A binder for this site on the archaeal Resolvase HTH domain-containing protein faces a problem of mixed chemistry. The largely helical surface sets a tryptophan and several aliphatic side chains among aspartates, lysines and arginines, so nonpolar groups must be covered without stranding charges away from water. Substitutions in a 112-residue nanobody were tried against this site one at a time, each on the running best. All structures and changes in binding were computed, and none was measured.

The target sequence was: MSGEIIFEKRRRRKRKLMISENKVIFRKRLEHVFELPSDIAEWARKNVDILDWLVFDSPISAALRHPHSVRTLMYLLYARAQGIPIAQIAKRLDIAHEQLYRLERLLAKAGLKDTIYTLLRTKAAKEE

The starting nanobody sequence was: EVQLVESGGGLVQAGGSLRLSCVASGITLDNNLNAWYRQPPGNERDWVATIIGDDTYYADSVKGRFTVSRDNAKNTLYLQMNSLEPEDTATYYCWDIFNSIWGQGTLVTVSS

The two are predicted to dock like this:
Amino acid sequence: MSGEIIFEKRRRRKRKLMISENKVIFRKRLEHVFELPSDIAEWARKNVDILDWLVFDSPISAALRHPHSVRTLMYLLYARAQGIPIAQIAKRLDIAHEQLYRLERLLAKAGLKDTIYTLLRTKAAKEE
Amino acid sequence: EVQLVESGGGLVQAGGSLRLSCVASGITLDNNLNAWYRQPPGNERDWVATIIGDDTYYADSVKGRFTVSRDNAKNTLYLQMNSLEPEDTATYYCWDIFNSIWGQGTLVTVSS
Repeated sequence: MSGEIIFEKRRRRKRKLMISENKVIFRKRLEHVFELPSDIAEWARKNVDILDWLVFDSPISAALRHPHSVRTLMYLLYARAQGIPIAQIAKRLDIAHEQLYRLERLLAKAGLKDTIYTLLRTKAAKEE
Repeated sequence: EVQLVESGGGLVQAGGSLRLSCVASGITLDNNLNAWYRQPPGNERDWVATIIGDDTYYADSVKGRFTVSRDNAKNTLYLQMNSLEPEDTATYYCWDIFNSIWGQGTLVTVSS
């Protein structure tokens, strides 16, 4: 019984969003690895500090406690940074539009939407 | 070349105040996301405060005591720290998200 609590505390000390190749390693509670399309994974690695802050420290971090929500956030931010319509990215990745819009509304409510989108687009333009 | 340089750290008694500065060169801080993190002795970096445009965000442990601000004319990020406690002892780092760059850190020691 106490072993799971001890394991969770150790992982909390070492929690970090780890993005390697096509995989995201979420270390908050249990190590979780899921694959990303290679273009999204490459983009996410370049933006890992923004993503890590959003996932672990920001006002919306409570909504990102599960790896699926972290993946959905990366899809949303990738699409908005690249100028890809939500319908197009949702179809490509076979996910519900509403999941992406829900996270966008959370960003907006926290006052993060326009600033984060502008930062991500500006960073992408300079790297081109 | 892009640099962030922190200053203003030092030894202060509990209950005291201190103002940290982070001067940016080679980049403009205006409209960026900038943050302060701290690393207590023997521990990992913890988030302290973030400023995005005019909006500010704080860790629960410093809320009400610390204030982050930015002076765009001086290209400088500030952290005003009031009602300091021994638990605030750490090396304080500023961070610029746009360039993924950290400063070198400034040590704050709060004595009883």

Residues were numbered sequentially along each chain, without an antibody numbering scheme.

The first trial, W95H, replaced a CDR3 tryptophan that lay against the target's Asp49 and Trp53. The substitution was predicted to make the binder stickier, and it was carried forward. His95 formed a hydrogen bond to Asp49, while the binder's Trp47 and Ile97 gained contact with Trp53. Removing the bulky indole may have let these neighbours settle against the target.

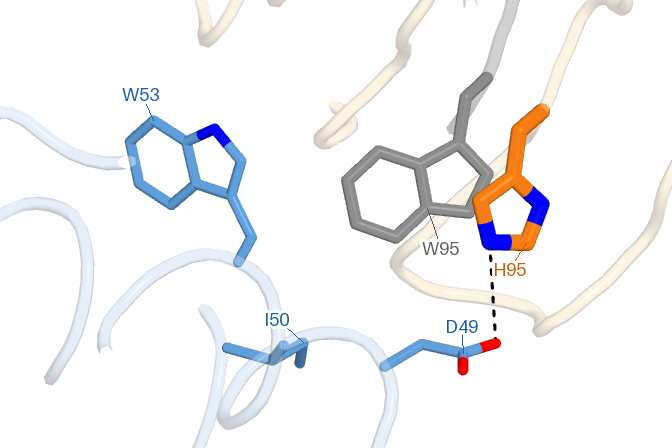
W95H beside target Asp49, Ile50 and Trp53, with the old side chain in gray, the new one in orange and target residues in blue. Throughout, dashed lines are the polar contacts of just the one model drawn; the text goes by what most predictions agree on, which may be fewer bonds.

F98R altered a CDR3 phenylalanine that rested along the target's Leu119, Thr122, Lys123 and Lys126. The net result was poorer predicted binding, and Phe98 stayed. In a shifted pose, the arginine made hydrogen bonds to the backbone of Leu119 and Thr122 but came close to Lys126. Repulsion between the like charges probably outweighed the new bonds.

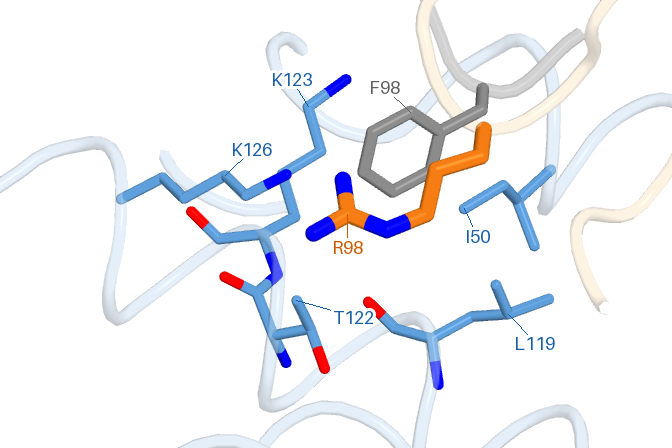
F98R with target Ile50, Leu119, Thr122, Lys123 and Lys126.

In CDR2, I52N exchanged an isoleucine touching the target's Trp53 and Thr115 for a similarly sized amide. The computed consequence was greatly weakened binding, and the variant was dropped. No reliable model of the complex emerged, so its contacts were unknown, although a polar group would plausibly be costly to bury beside the tryptophan.

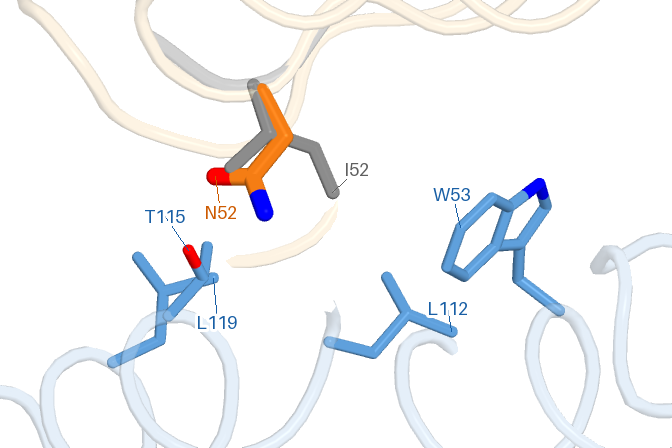
I52N laid onto the earlier design's pose, with target Trp53, Leu112, Thr115 and Leu119.

L33M concerned a CDR1 leucine that, in the running best, touched the target's Ile50 and Leu119. In the predictions it seemed to help binding greatly, and it joined W95H in the running best. Methionine kept both contacts and also reached the target's Trp53. Its longer, unbranched chain apparently spanned this nonpolar patch better than leucine could.

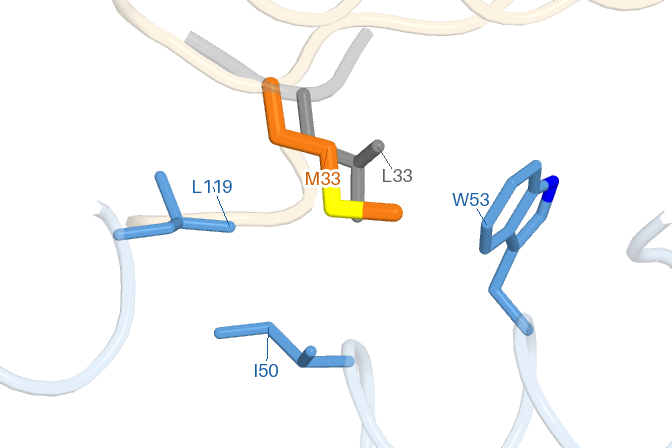
L33M with target Ile50, Trp53 and Leu119.

M33G then removed the side chain that bridged the target's Ile50, Trp53 and Leu119. The predicted outcome was a large loss of affinity, and Met33 was retained. Glycine only grazed Leu119, the pose moved, and the binder's Ile97 parted from Trp53. The substitution probably left a gap over the nonpolar patch.

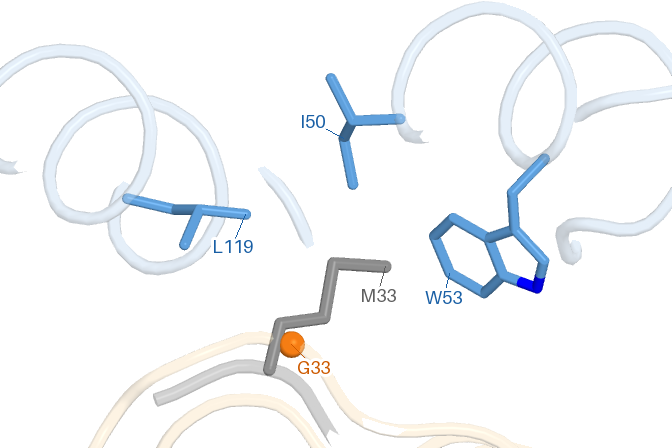
M33G with target Ile50, Trp53 and Leu119.

F98E put an acid in place of the ring lying along the target's Leu119, Thr122, Lys123 and Lys126. It rendered the modelled binder less sticky and was not kept. The binder shifted, and glutamate touched only Leu119 and Lys123. Although a negative charge might seem suited to nearby lysines, their hydrocarbon stems and the leucine apparently favored a nonpolar partner.

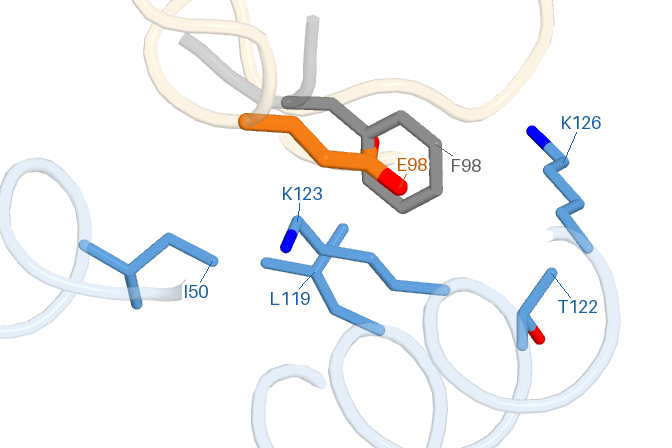
F98E with target Ile50, Leu119, Thr122, Lys123 and Lys126.

Y57I replaced a CDR2 tyrosine that contacted the target's Trp53, Pro59 and Leu112. Predicted binding came out much poorer, leaving the running best unchanged. In an altered pose, isoleucine still met Trp53 and Pro59 but missed Leu112, and the binder's Phe98 lost the target's Lys126. Hydrophobicity without the reach of a ring appeared insufficient.

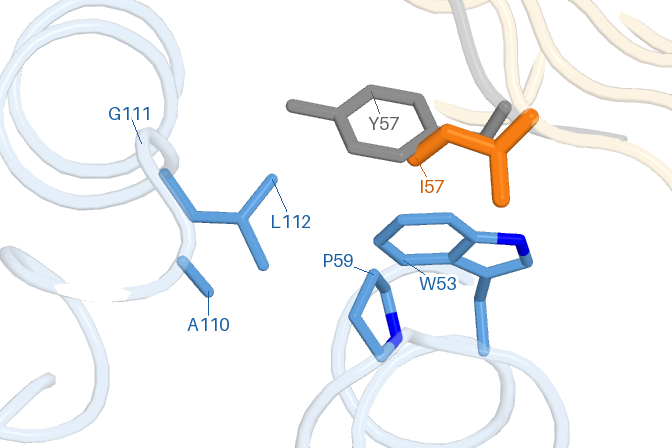
Y57I with target Trp53, Pro59, Ala110, Gly111 and Leu112.

Y57V placed a still smaller side chain where that tyrosine met the target's Trp53, Pro59 and Leu112. The consequence was again sharply weakened binding in the prediction, and Tyr57 stayed. Valine likewise kept Trp53 and Pro59 and lost Leu112 as the pose moved, supporting the inference that this position needed to extend across all of them.

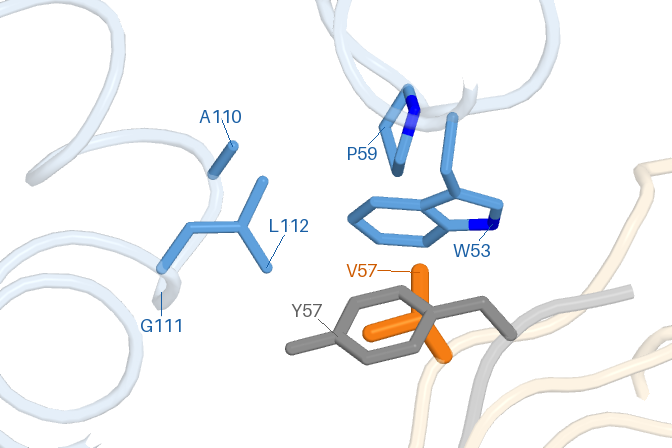
Y57V with target Trp53, Pro59, Ala110, Gly111 and Leu112.

H95S shortened the CDR3 histidine, which by this stage only brushed the target's Asp49. It seemed not to matter for predicted binding, and His95 remained. Serine made no persistent contact with the target, the pose shifted, and the binder's Ile97 left the target's Trp53. This tolerance suggested that the earlier gain at position 95 owed more to removing tryptophan than to histidine's hydrogen bond.

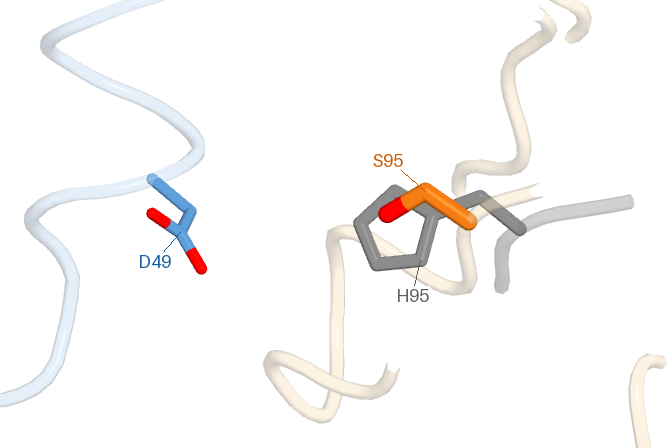
H95S with target Asp49.

I52S introduced a small hydroxyl side chain where isoleucine lay against the target's Trp53 and Thr115. A large loss of affinity was predicted, and the variant was set aside. As with asparagine, the binder could not be placed with confidence. The two results together pointed to a need for nonpolar bulk, though no contacts were available to confirm it.

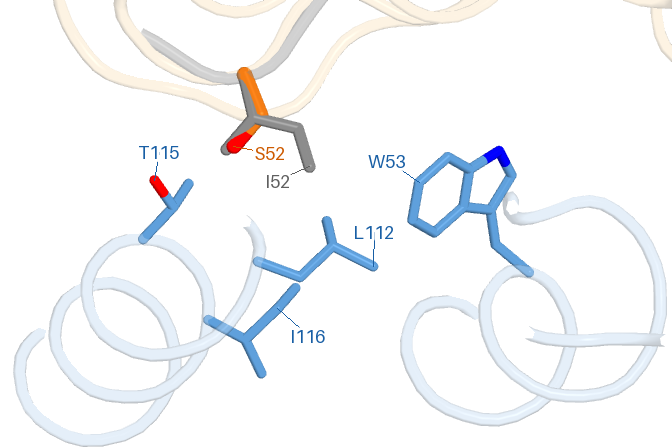
I52S laid onto the earlier design's pose, with target Trp53, Leu112, Thr115 and Ile116.

T50I changed a CDR2 threonine that both touched the target's Trp53 and formed a hydrogen bond with it. The binder was computed to be far less sticky, so Thr50 was kept. No dependable pose was obtained. Isoleucine is larger than threonine and lacks its hydroxyl, which made crowding or loss of the hydrogen bond a plausible cause.

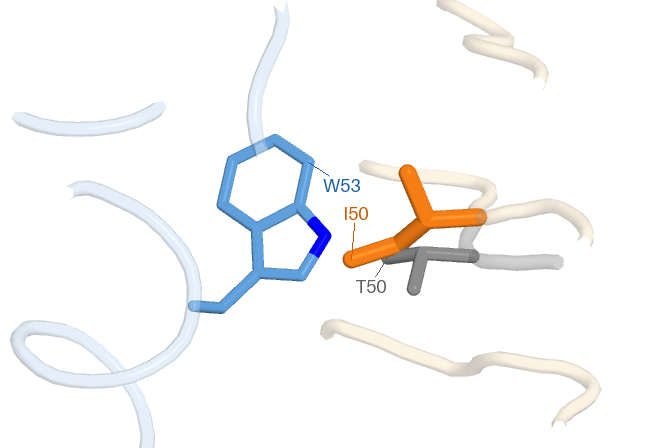
T50I with target Trp53.

H95N substituted an amide for the histidine in light contact with the target's Asp49. The upshot was poorer predicted binding, and the running best stood. Asparagine found no stable partner, and the binder's Ile97 lost the target's Trp53. Serine had incurred the same losses without penalty, so the contacts did not explain the difference.

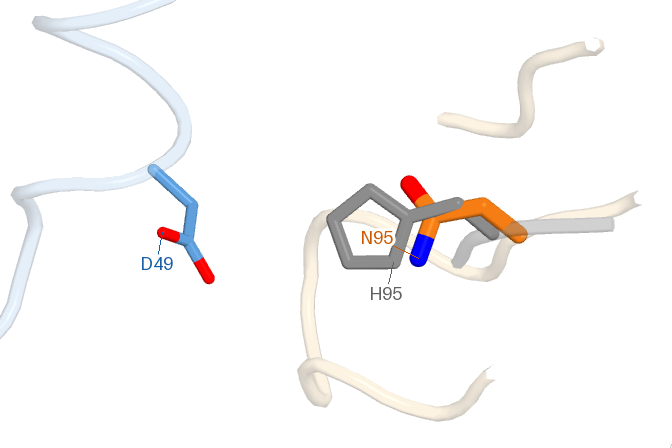
H95N with target Asp49.

Y57W enlarged the aromatic side chain resting on the target's Trp53, Pro59 and Leu112. The modelled consequence was essentially preserved binding, and tyrosine was retained. Tryptophan touched the same residues, although the binder's Ile52 lost contact with Trp53. Either large ring could apparently cover the distance to Leu112, and the extra bulk brought no evident benefit.

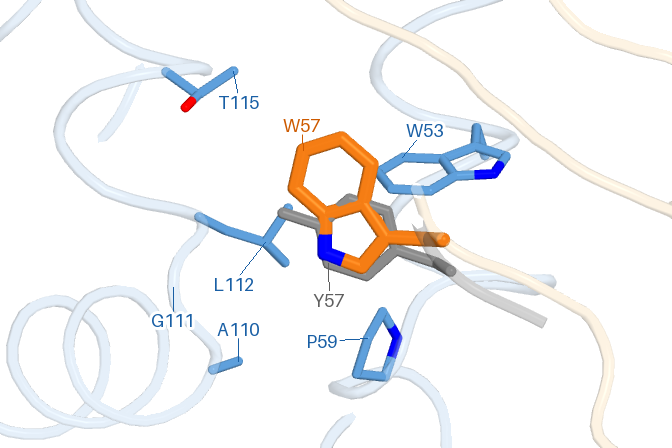
Y57W with target Trp53, Pro59, Ala110, Gly111, Leu112 and Thr115.

I97Y replaced a CDR3 isoleucine that sat against the target's Asp49, Ile50 and Trp53. It appeared to help predicted binding and entered the running best alongside W95H and L33M. Tyrosine had the same partners, but its broad ring may have covered them more fully. In the binder's framework, Glu44 gained contact with the target's Lys14, while Tyr37 lost its hydrogen bond to the target's Asp57.

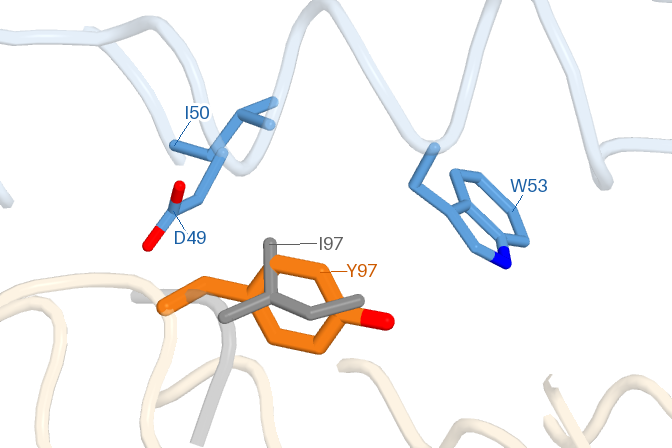
I97Y with target Asp49, Ile50 and Trp53.

F98L exchanged the phenylalanine, now touching the target's Leu119, Lys123 and Lys126, for an aliphatic residue. The predicted outcome was no appreciable change in affinity, and Phe98 stayed. Leucine kept those contacts and added the target's Thr122, while hydrogen bonds elsewhere were both gained and lost. Set beside arginine and glutamate, it suggested that nonpolar character mattered more here than aromaticity.

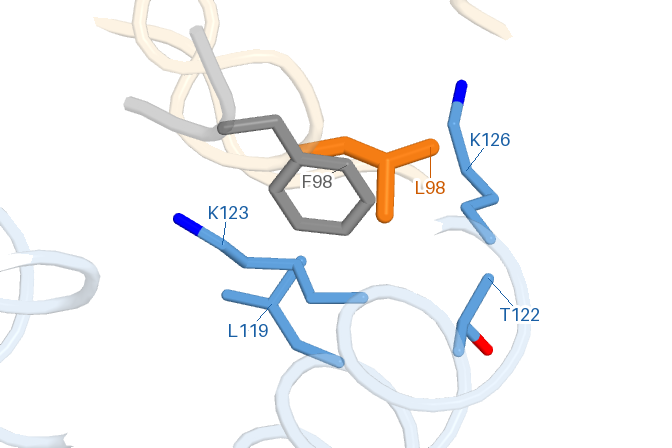
F98L with target Leu119, Thr122, Lys123 and Lys126.

D55K reversed the charge of a CDR2 aspartate that formed a hydrogen bond to the target's Thr115. It left the modelled binder about as sticky as before and was not adopted. Lysine lay against the target's Gly111 in a shifted pose, and the binder's Ile52 lost the target's Leu119. The hydrogen bond was presumably worth little, or was offset by the new contact.

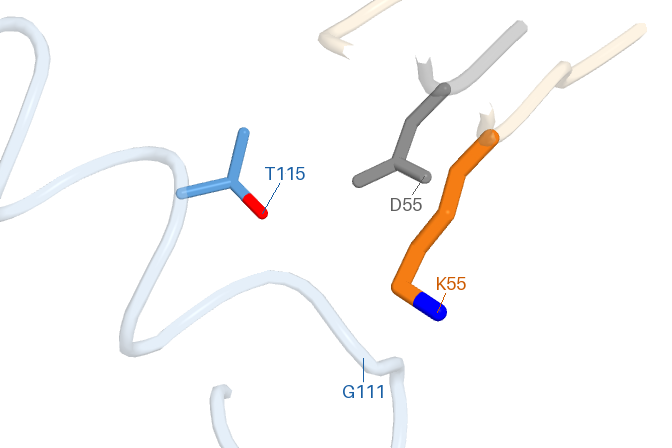
D55K with target Gly111 and Thr115.

Y97S kept a hydroxyl but removed the ring that covered the target's Asp49, Ile50 and Trp53. The net result was far poorer computed binding, so Tyr97 remained. The pose changed, leaving serine in only faint contact with a different stretch of the target, at Ala110, Gly111, Leu112 and Thr115. The binder's His95 also lost its hydrogen bond to Asp49. A bulky side chain at position 97 probably helped to hold CDR3 in place.

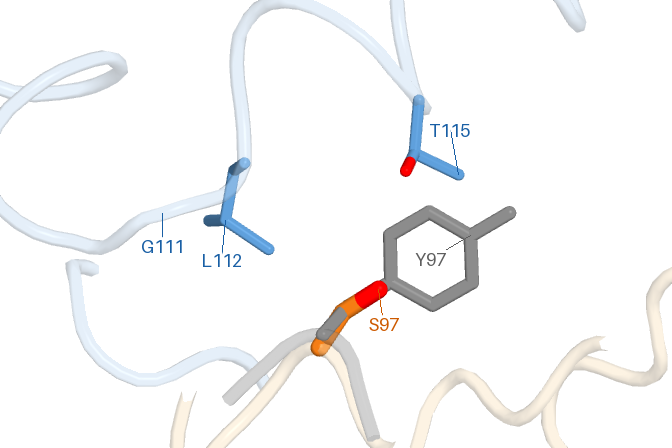
Y97S, with the old binder laid onto the new pose, beside target Gly111, Leu112 and Thr115.

M33V put a short, branched residue where methionine spanned the target's Ile50, Trp53 and Leu119. The predicted consequence was greatly weakened binding, and the variant was discarded. Valine reached only Leu119, and as the binder shifted, its Asp55 and Ser100 lost their hydrogen bonds to the target's Thr115 and Asp49, respectively. Taken with leucine and glycine, this implied that reach was the decisive property.

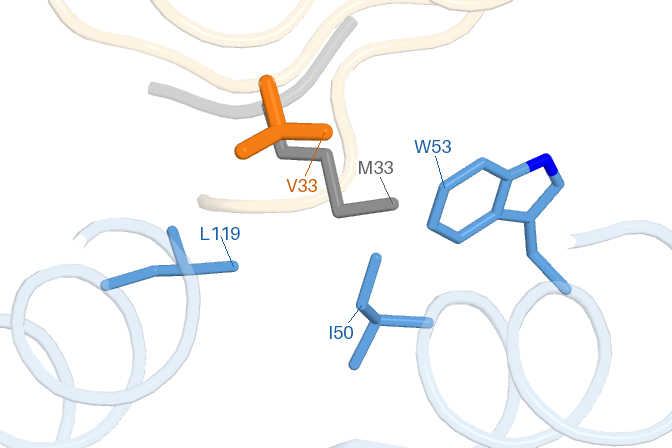
M33V with target Ile50, Trp53 and Leu119.

T50I was tried again, now with Tyr97 in the binder, at the threonine that touched and hydrogen-bonded to the target's Trp53. It seemed to hurt predicted binding, though less severely than before, and was not kept. This time a pose was obtained, a shifted one in which isoleucine touched Trp53 without the hydrogen bond. Added nonpolar surface apparently could not replace the hydroxyl in either background.

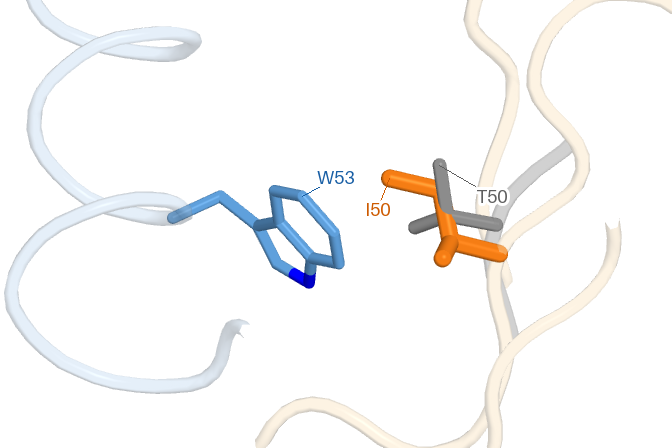
T50I in the Tyr97-containing binder, with target Trp53.

The best design overall carried L33M, W95H and I97Y. It was predicted to bind far better than the starting nanobody, and its interface was modelled with confidence.

Its sequence was: EVQLVESGGGLVQAGGSLRLSCVASGITLDNNMNAWYRQPPGNERDWVATIIGDDTYYADSVKGRFTVSRDNAKNTLYLQMNSLEPEDTATYYCHDYFNSIWGQGTLVTVSS

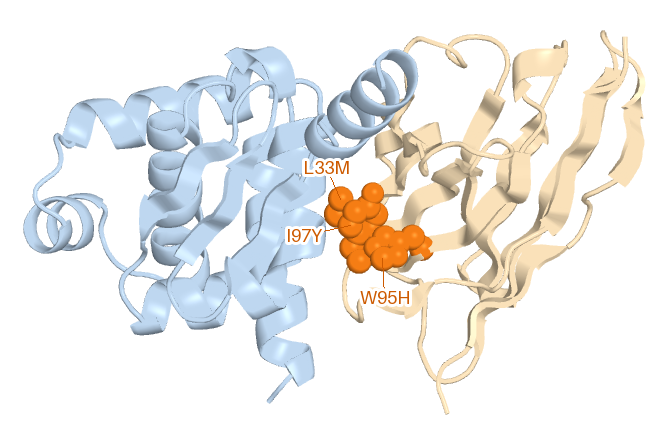
The whole final complex, with the target in pale blue, the binder in pale orange and the side chains that differ from the start as orange spheres.

Taken together, the predictions favored a binder that surrounded the target's Trp53 and extended nonpolar contact to its Ile50, Leu112 and Leu119. Binder positions 33, 50, 52, 57 and 97 carried this interface. The preferred side chains were a long, flexible methionine at 33, a hydrogen-bonding threonine at 50, a nonpolar isoleucine at 52, a large aromatic ring at 57, and a bulky residue at 97, where tyrosine surpassed isoleucine. Beside the target's Lys123 and Lys126, binder position 98 was served about equally by phenylalanine and leucine. There was more latitude at 95, where histidine and serine were comparable, and at 55, which accepted either charge.

The predictions argued against short side chains at binder positions 33, 57 and 97, small polar ones at 52, isoleucine in place of the threonine at 50, tryptophan or asparagine at 95, and a charge of either sign at 98.